# A nanobody against CutA: the interface residue by residue

## The starting design

The target is the cation tolerance protein CutA from the Microgenomates group, possibly one domain of it, and the binder is a nanobody. All structures and outcomes here come from computation, and none has been measured.

Target sequence: MLIFTTATNRKQAVEIGDKLLREKTIACYNLVPIQSKYWWKGKTVEDNEILMLIKTRKENFRRVEKTILENSIYETPEVIAIKPSKVNNKYLDWLNALIDKY

Starting nanobody: QVQLVESGGGLVQPGGSLRLSCAASGSPVSKYYMGWYRQAPGEQRESVASMSRKGATNYADSVKGRFTISRDNAKNTVALQMNSLKPEDTAVYYCHAIRAEFHPKTEYWGQGTQVTVSS

The predicted pose of the binder on its target:
């Protein structure tokens, strides 16, 4: 399972990601600097954010979501789960060996 | 909009303790991701401690086990208990509040309070 979320800045993204690793609810996270454009109060706004790509198991979604919600500067952070259609076996074996299954 | 006023700074000997307080007005502290930053002369401002709206805390490695951030919603204050103070902790300490409902963020800073650790 891939989880996409955004953080306001790198410091926040690292704080969330490192807590998730310590909890063993994820195998890894990637940080991608992004530029965002969105509607806010009737006009478009541009902002810089950090996109987090989180690699975990389906069973851990609620635990990952809880940690994000508890630590995010955002009051309503996006937490979007995507099920990959295929994952190469060696990578999947590595991921499953690193995380708690419950 | 929130206004932040720090207090409790001063001169203290190494090994001593201080308690900093940040009084907020105009908005509840519970709406904000609250933090303490510090800046020594010639240095960049660095995060010392933070507390999320739900009470999760984070600390800089240099202060873990010595400093404690706390929040009192009834008094609308955030505090930093600083124990086992070292000369390296000498800095101006700033209270910080940041809020982001979905994407747009707003942040507010206090004017700072001086902490000096010297024998």
């Amino acid at each position: 399972m891939l989880i996409f979320t955004t953080a306001t800045n790198r410091k926040q993204a690292v704080e969330i990601g490192d807590k998730l690793l310590r909890e063993k609810t994820i195998a890894c996270y990637n940080l991608v600097p992004i530029q965002s454009k969105y509607w806010w109060k009737g006009k478009t706004v541009e902002d810089n954010e950090i996109l987090m790509l989180i690699k975990t198991r389906k069973e851990n979604f609620r635990r990952v979501e809880k940690t994000i919600l508890e630590n995010s500067i955002y009051e309503t952070p996006e937490v979007i789960a995507i099920k990959p259609s295929k994952v190469n076996n060696k990578y999947l074996d590595w991921l499953n060996a690193l995380i708690d299954k419950y | 909009q929130v206004q932040l006023v720090e207090s409790g700074g001063g001169l203290v000997q190494p090994g001593g303790s201080l308690r900093l307080s940040c009084a907020a007005s105009g908005s509840p502290v519970s709406k904000y991701y609250m933090g303490w930053y510090r800046q020594a002369p010639g240095e960049q401002r660095e995060s010392v401690a933070s507390m999320s709206r739900k009470g999760a805390t984070n600390y800089a490695d240099s202060v873990k086990g010595r400093f404690t951030i706390s929040r009192d919603n009834a008094k609308n204050t955030v505090a930093l208990q600083m124990n086992s103070l070292k000369p390296e902790d000498t800095a101006v300490y700033y209270c910080h509040a940041i809020r982001a409902e979905f994407h747009p963020k707003t942040e507010y800073w206090g004017q700072g309070t001086q902490v000096t650790v010297s024998s």

Residues are numbered sequentially along each chain, without an antibody numbering scheme.

One side of the nanobody meets the target's helices. Tyr33 in CDR1 hydrogen-bonds to target Glu15 and rests against target Ile73, while framework Ser47 touches target Lys11. In CDR2, Ser52 and Arg53 hydrogen-bond to the target backbone between Glu70 and Tyr74. CDR3 follows the target loop from Ile73 to Thr76, then reaches strands carrying target Tyr38, Trp40 and Glu49.

Each step makes one replacement in the parent sequence, meaning the best nanobody so far.

## CDR2 and CDR3 along the target's Glu70 to Thr76 stretch

In step 1, Arg99 to Trp is predicted to impair binding. The arginine lies against target Glu75 and forms a salt bridge with it. With tryptophan, the model finds no reliable placement for the nanobody. Losing the charge pair is a plausible cause, and Arg99 stays.

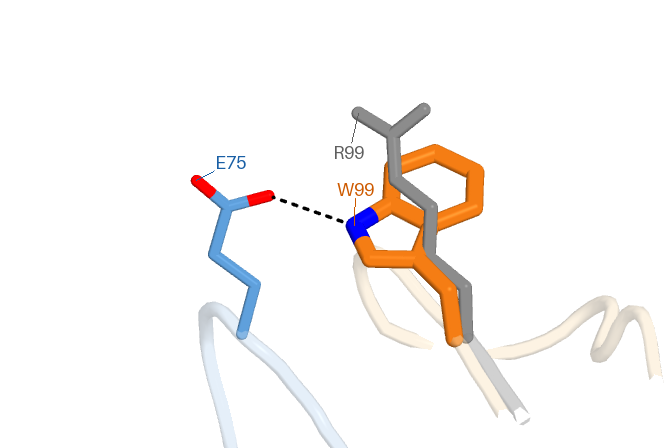
Arg99 to Trp beside target Glu75, with the old side chain gray, the new one orange and target residues blue. These views use one predicted model apiece and draw its polar contacts as dashes; a bond that most other predictions lack is treated as absent in the text.

Step 2 takes Ser52 to Phe, and predicted binding goes down sharply. Serine hydrogen-bonds to the backbone of target Glu70 and sits against target Asn71. Phenylalanine cannot donate that bond and probably needs more room than the site offers. The complex becomes uncertain, and the replacement is dropped.

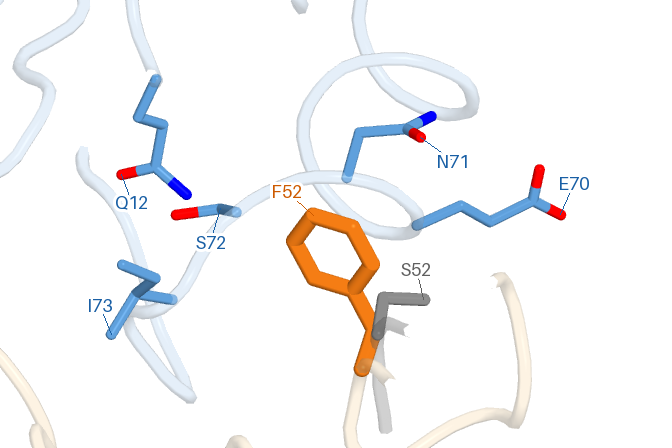
Ser52 to Phe, with target Gln12, Glu70, Asn71, Ser72 and Ile73.

Ala100 to His, in step 3, is a predicted setback from the parent sequence. Alanine nestles against target Tyr74 while its backbone pairs with that of target Glu75. Histidine yields no dependable arrangement, perhaps because its ring crowds this close approach of the two chains. Ala100 remains.

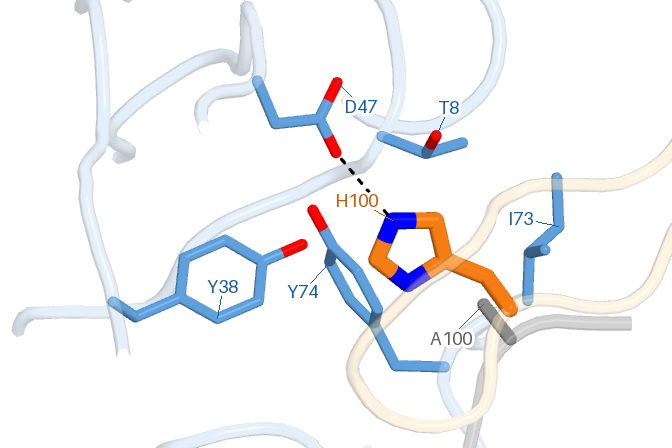
Ala100 to His, with target Thr8, Tyr38, Asp47, Ile73 and Tyr74.

When introduced in step 4, Ser52 to Arg greatly impairs predicted binding. Arginine can donate hydrogen bonds and might seem suited to the area around target Glu70, yet the nanobody no longer docks convincingly. As with phenylalanine, a large side chain seems unable to reproduce serine's short reach to the backbone, so serine stays.

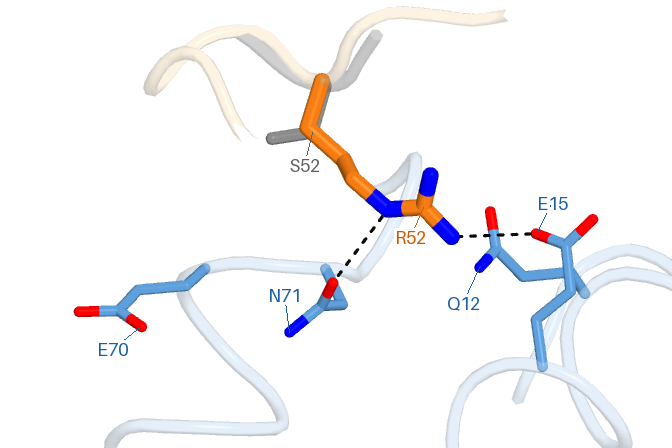
Ser52 to Arg, with target Gln12, Glu15, Glu70 and Asn71.

With Phe102 to Val in step 5, predicted binding stays about level. Phenylalanine touches target Trp40 and Thr76, whereas valine reaches only Thr76. The ring's contact with Trp40 therefore appears dispensable in this design. With nothing gained, the parent sequence keeps Phe102.

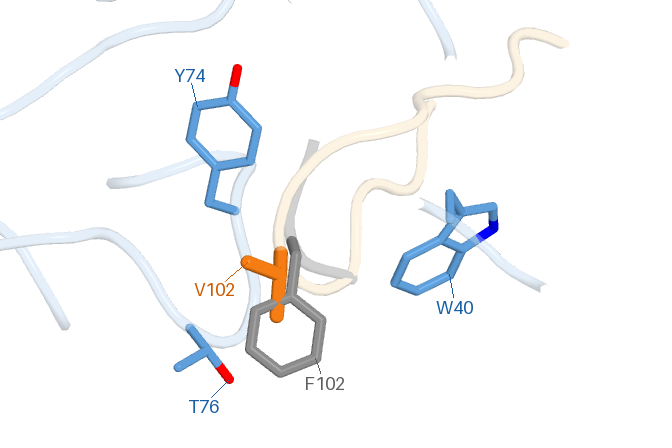
Phe102 to Val, with target Trp40, Tyr74 and Thr76.

## The helical face and the edge of the site

Step 6, Asn58 to Arg, falls far behind the parent sequence in predicted binding. Asparagine rests against target Glu15, and arginine leaves the model unsure how the proteins meet. Although Glu15 offers an opposite charge, the same helix carries Lys11 and Lys19, which may repel a long cationic side chain. Asn58 is retained.

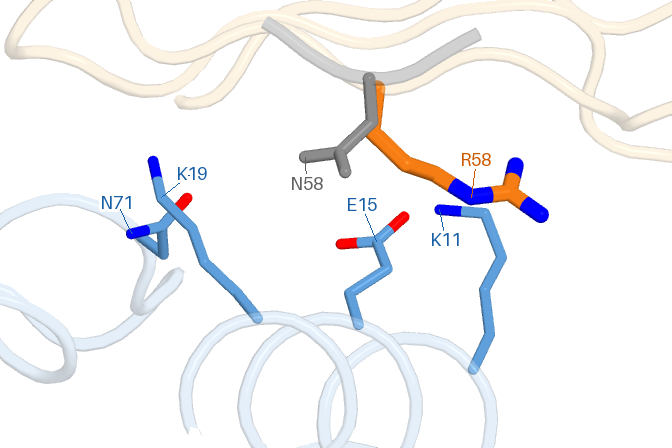
Asn58 to Arg, with target Lys11, Glu15, Lys19 and Asn71.

In step 7, Lys105 to Gln has no clear effect on predicted binding. Lysine only grazes target Thr8, and glutamine settles more closely against it. This CDR3 position seems too peripheral for that contact to matter, and the replacement is not carried forward.

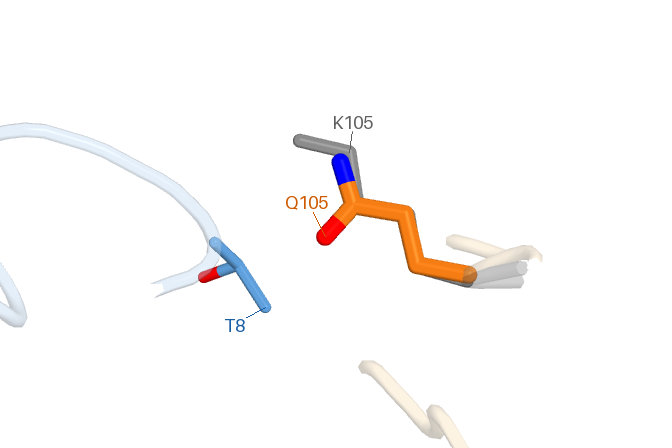
Lys105 to Gln beside target Thr8.

Step 8 changes Ala56 to Ser, and computed binding holds roughly steady. Alanine makes only slight contact with target Lys19, Glu70 and Asn71, while serine's hydroxyl hydrogen-bonds to Lys19 and Asn71. Such bonds may do little more than replace bonds to water. Ala56 stays.

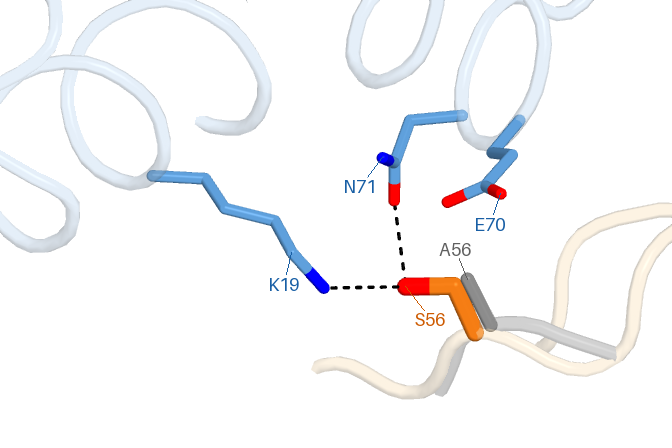
Ala56 to Ser, with target Lys19, Glu70 and Asn71.

Tyr33 to Arg, in step 9, is a large predicted loss against the parent sequence. Tyrosine serves both a polar partner, target Glu15, and a nonpolar one, target Ile73. Arginine could in principle pair with the glutamate, but no trustworthy complex emerges. The combination of a rigid ring and a hydroxyl probably matters, and Tyr33 is kept.

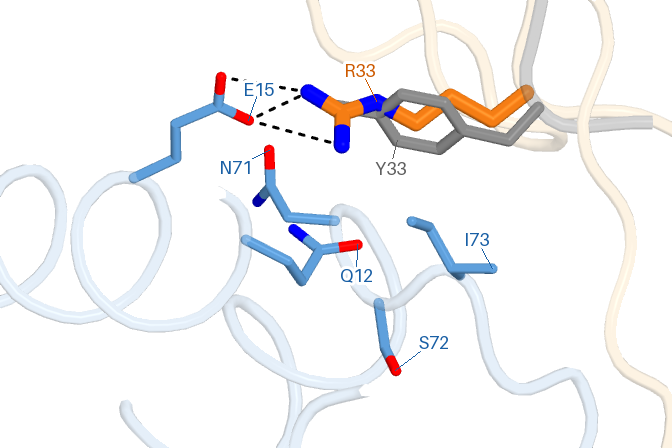
Tyr33 to Arg, with target Gln12, Glu15, Asn71, Ser72 and Ile73.

## CDR3 around target Trp40 and Glu75

When introduced in step 10, Pro104 to Tyr improves predicted binding. Proline contacts target Tyr38 and Trp40. Tyrosine keeps Trp40 and extends to target Val45, although binder Glu101 loses its close contact with target Glu75. The broad ring likely covers this nonpolar strand surface better. Tyr104 enters the parent sequence.

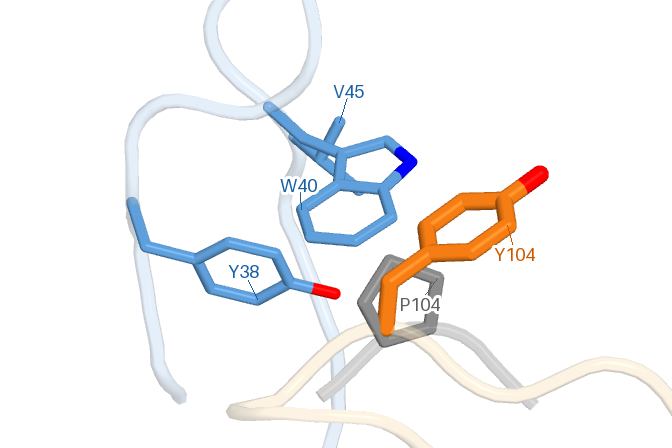
Pro104 to Tyr, with target Tyr38, Trp40 and Val45.

Step 11 takes Glu101 to Asn, and predicted binding goes down. Glutamate lies against target Trp40 but brings its negative charge near target Glu75. Asparagine removes that repulsion, yet leaves Trp40 and only brushes target Tyr74, Glu75 and Thr76.

Nearby, binder His103 gains contact with Trp40 but loses its hydrogen bond to target Glu49, and binder Tyr104 leaves target Val45. The looser fit apparently outweighs any relief of charge, so the replacement is dropped.

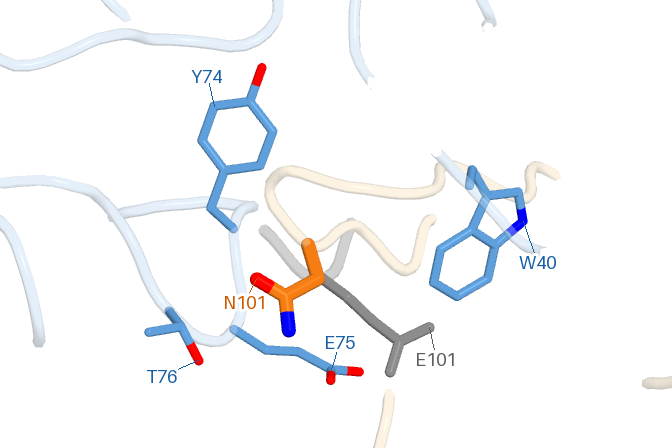
Glu101 to Asn, with target Trp40, Tyr74, Glu75 and Thr76.

Step 12 repeats Arg99 to Trp, now alongside Tyr104, and it is again a predicted setback. This time the complex can be read: tryptophan touches target Trp40 and hydrogen-bonds to target Glu75, but the salt bridge is gone.

Binder Ser47 and Glu101 gain hydrogen bonds to target Lys11 and Thr76 respectively, while binder Ser52 and Tyr104 lose contact with target Asn71 and Val45. Both attempts suggest that Glu75 prefers a charged partner here, and Arg99 stays.

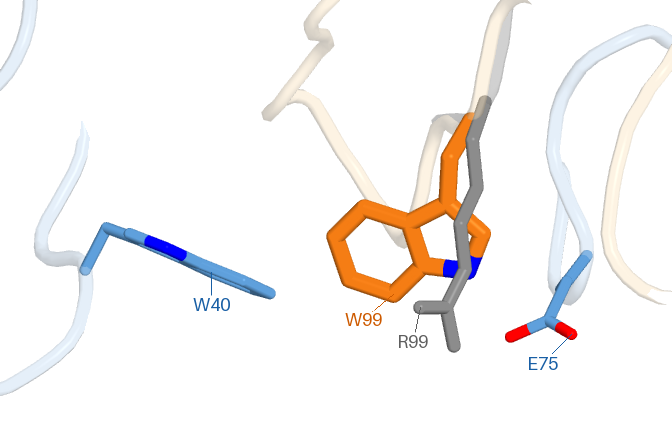
Arg99 to Trp, with target Trp40 and Glu75.

## CDR2 near the helices and CDR3 along the loop and strands

In step 13, Ser50 to Leu is predicted to impair binding. Serine sits just within reach of target Lys11 and Glu15, and leucine makes no consistent contact with the target. Binder Ser47 also loses Lys11, though binder Tyr33 gains contact with target Ser72 and binder His103 a backbone hydrogen bond to target Tyr38. A bulky hydrocarbon probably suits this charged patch poorly. Ser50 remains.

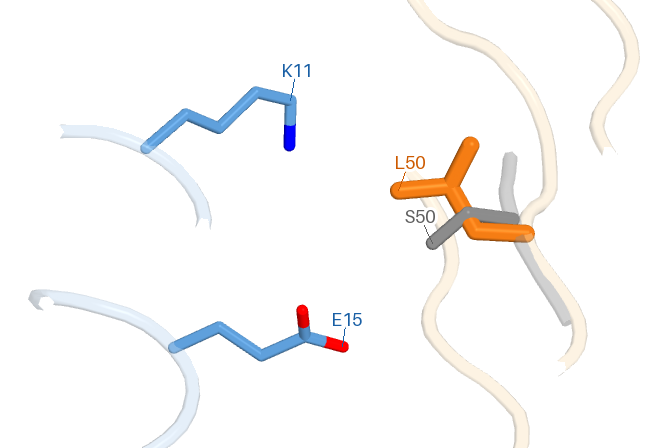
Ser50 to Leu, with target Lys11 and Glu15.

With Ala100 to Val in step 14, predicted binding stays put. Both residues touch target Ile73 and Tyr74 and pair backbones with target Glu75. Small gains elsewhere, including binder Phe102 against target Trp40, bring no net benefit. The site seems to accept a compact nonpolar side chain, though not histidine, and alanine is kept.

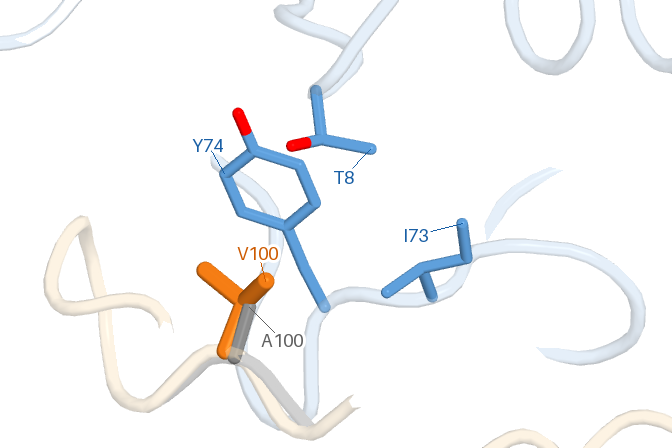
Ala100 to Val, with target Thr8, Ile73 and Tyr74.

Glu101 to Pro, in step 15, is a predicted improvement over the parent sequence. Proline keeps glutamate's contact with target Trp40, lies against target Glu75 without repelling it, and makes a backbone hydrogen bond with target Thr76. Binder Ser47 also gains a hydrogen bond to target Lys11.

Asparagine removed the charge too, so neutrality alone is not enough. Proline probably succeeds by also preserving the fit and stiffening the loop. Pro101 is carried forward.

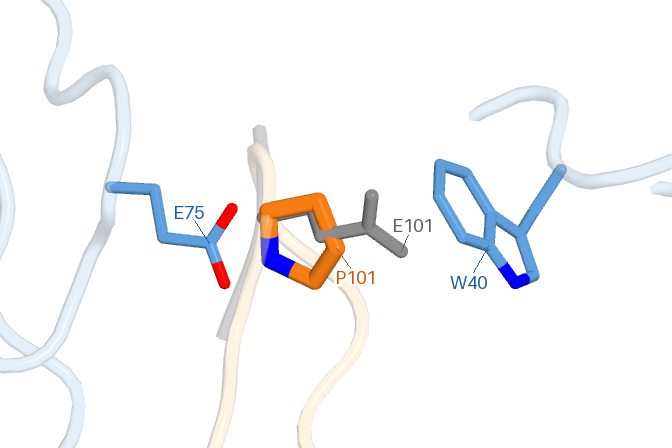
Glu101 to Pro, with target Trp40 and Glu75.

When introduced in step 16, Tyr104 to Ile weakens predicted binding. In the current parent sequence, tyrosine touches target Tyr38, Trp40 and Val45, and its backbone hydrogen-bonds to Tyr38. Isoleucine touches the same residues but loses that bond, and binder Pro101 slips off Trp40. The flat ring may hold the loop in place better than either isoleucine or the original proline. Tyr104 stays.

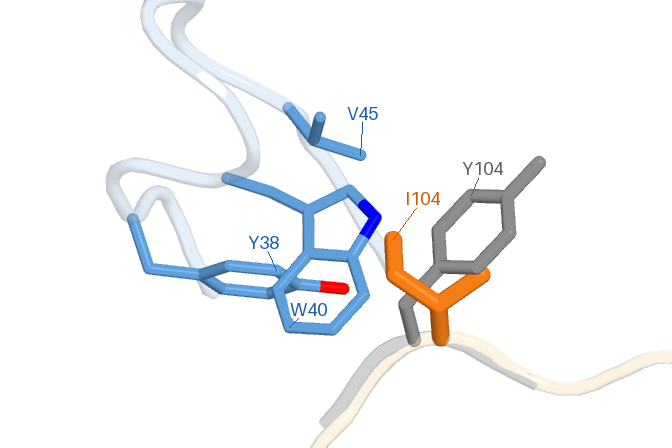
Tyr104 to Ile, with target Tyr38, Trp40 and Val45.

Step 17 changes Ser52 to Asp, and predicted binding drops steeply, leaving no well-defined complex. Aspartate is fairly small, so bulk is unlikely to be the whole explanation at this position. Its carboxylate cannot donate serine's hydrogen bond to the backbone of target Glu70, and it brings negative charge near that acidic residue. Ser52 is retained.

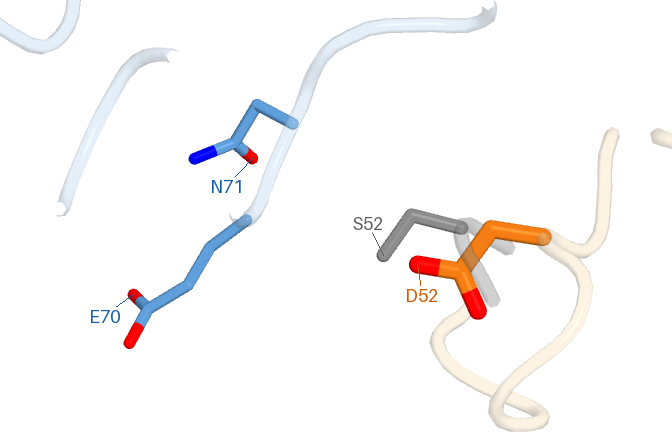
Ser52 to Asp, with target Glu70 and Asn71.

His103 to Lys, in step 18, is a predicted gain over the parent sequence. Histidine touches target Tyr38 and hydrogen-bonds to target Glu49. Lysine runs along target Tyr38 and Tyr74, hydrogen-bonds to target Thr6, and forms salt bridges with target Glu49 and Glu78. Its length and charge appear well matched to an acidic pocket flanked by aromatic rings.

Binder Phe102 gains contact with target Tyr38 and Trp40. Binder Thr57 loses its bond to target Lys19, Arg99 keeps its salt bridge with a looser fit, and Pro101 bonds differently to target Thr76. Lys103 joins the parent sequence.

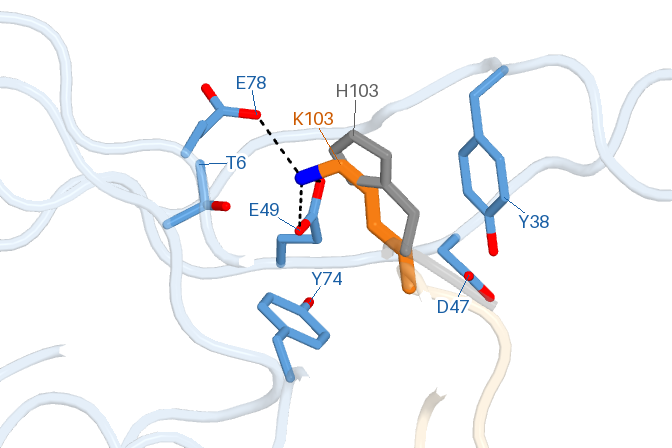
His103 to Lys, with target Thr6, Tyr38, Asp47, Glu49, Tyr74 and Glu78.

In step 19, Lys103 to Leu impairs predicted binding. Leucine preserves the contacts with target Tyr38 and Tyr74 but gives up the salt bridges and the bond to target Thr6. Binder Phe102 leaves Tyr38, and modest gains at binder Ala100 and Pro101 do not compensate. This points to the charged tip as the source of lysine's advantage, and Lys103 stays.

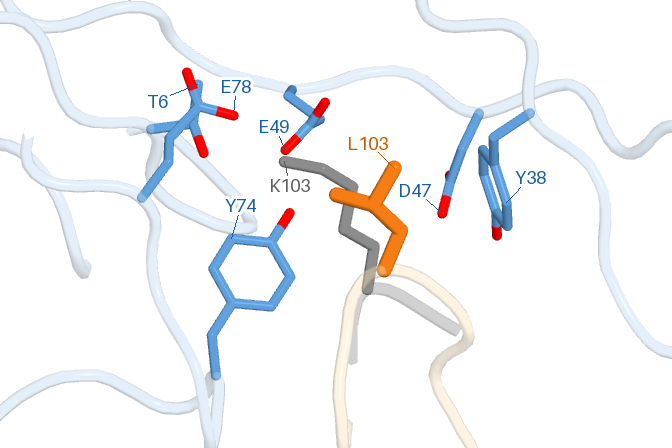
Lys103 to Leu, with target Thr6, Tyr38, Asp47, Glu49, Tyr74 and Glu78.

## The resulting design

The best design combines Pro104 to Tyr, Glu101 to Pro and His103 to Lys, all in CDR3. It is predicted to bind far better than the starting nanobody, and its interface is modelled with confidence.

Final nanobody: QVQLVESGGGLVQPGGSLRLSCAASGSPVSKYYMGWYRQAPGEQRESVASMSRKGATNYADSVKGRFTISRDNAKNTVALQMNSLKPEDTAVYYCHAIRAPFKYKTEYWGQGTQVTVSS

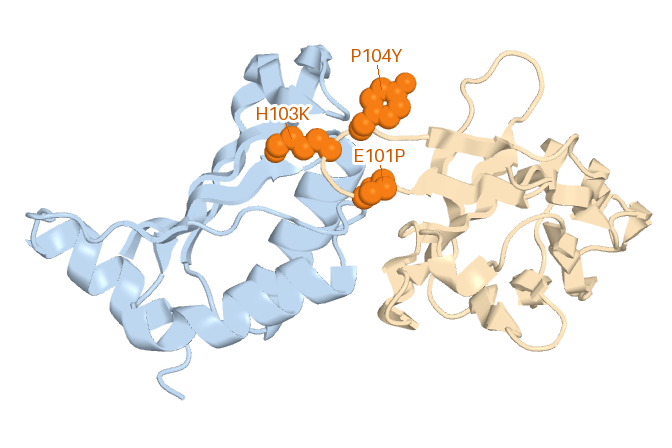
The whole final complex, with the target pale blue, the binder pale orange and side chains that differ from the start as orange spheres.

## What this target wants from a binder

On the strands, the predictions favor a long, positively charged side chain at binder position 103, reaching past target Tyr38 and Tyr74 to Glu49 and Glu78. They also favor an aromatic ring at 104, over target Trp40 and Val45. Aliphatic replacements do less well at both positions.

Along the target loop, they favor arginine at binder position 99 for target Glu75, a compact nonpolar residue at 100, and proline at 101. Position 101 seems to need a close fit to target Trp40 as well as no negative charge.

On the helical side, they favor keeping binder Tyr33 between target Glu15 and Ile73, and Ser52 as a small donor to the backbone of target Glu70. Binder Ser50 and Asn58 are also worth keeping, and both hydrogen-bond to Glu15 in the final model.

The predictions argue against bulk or negative charge at binder position 52, leucine at 50, and arginine at 33 or 58 despite the nearby glutamate. The replacements tried at 56, 102 and 105 make little predicted difference, so an added contact is not in itself a reason to expect tighter binding.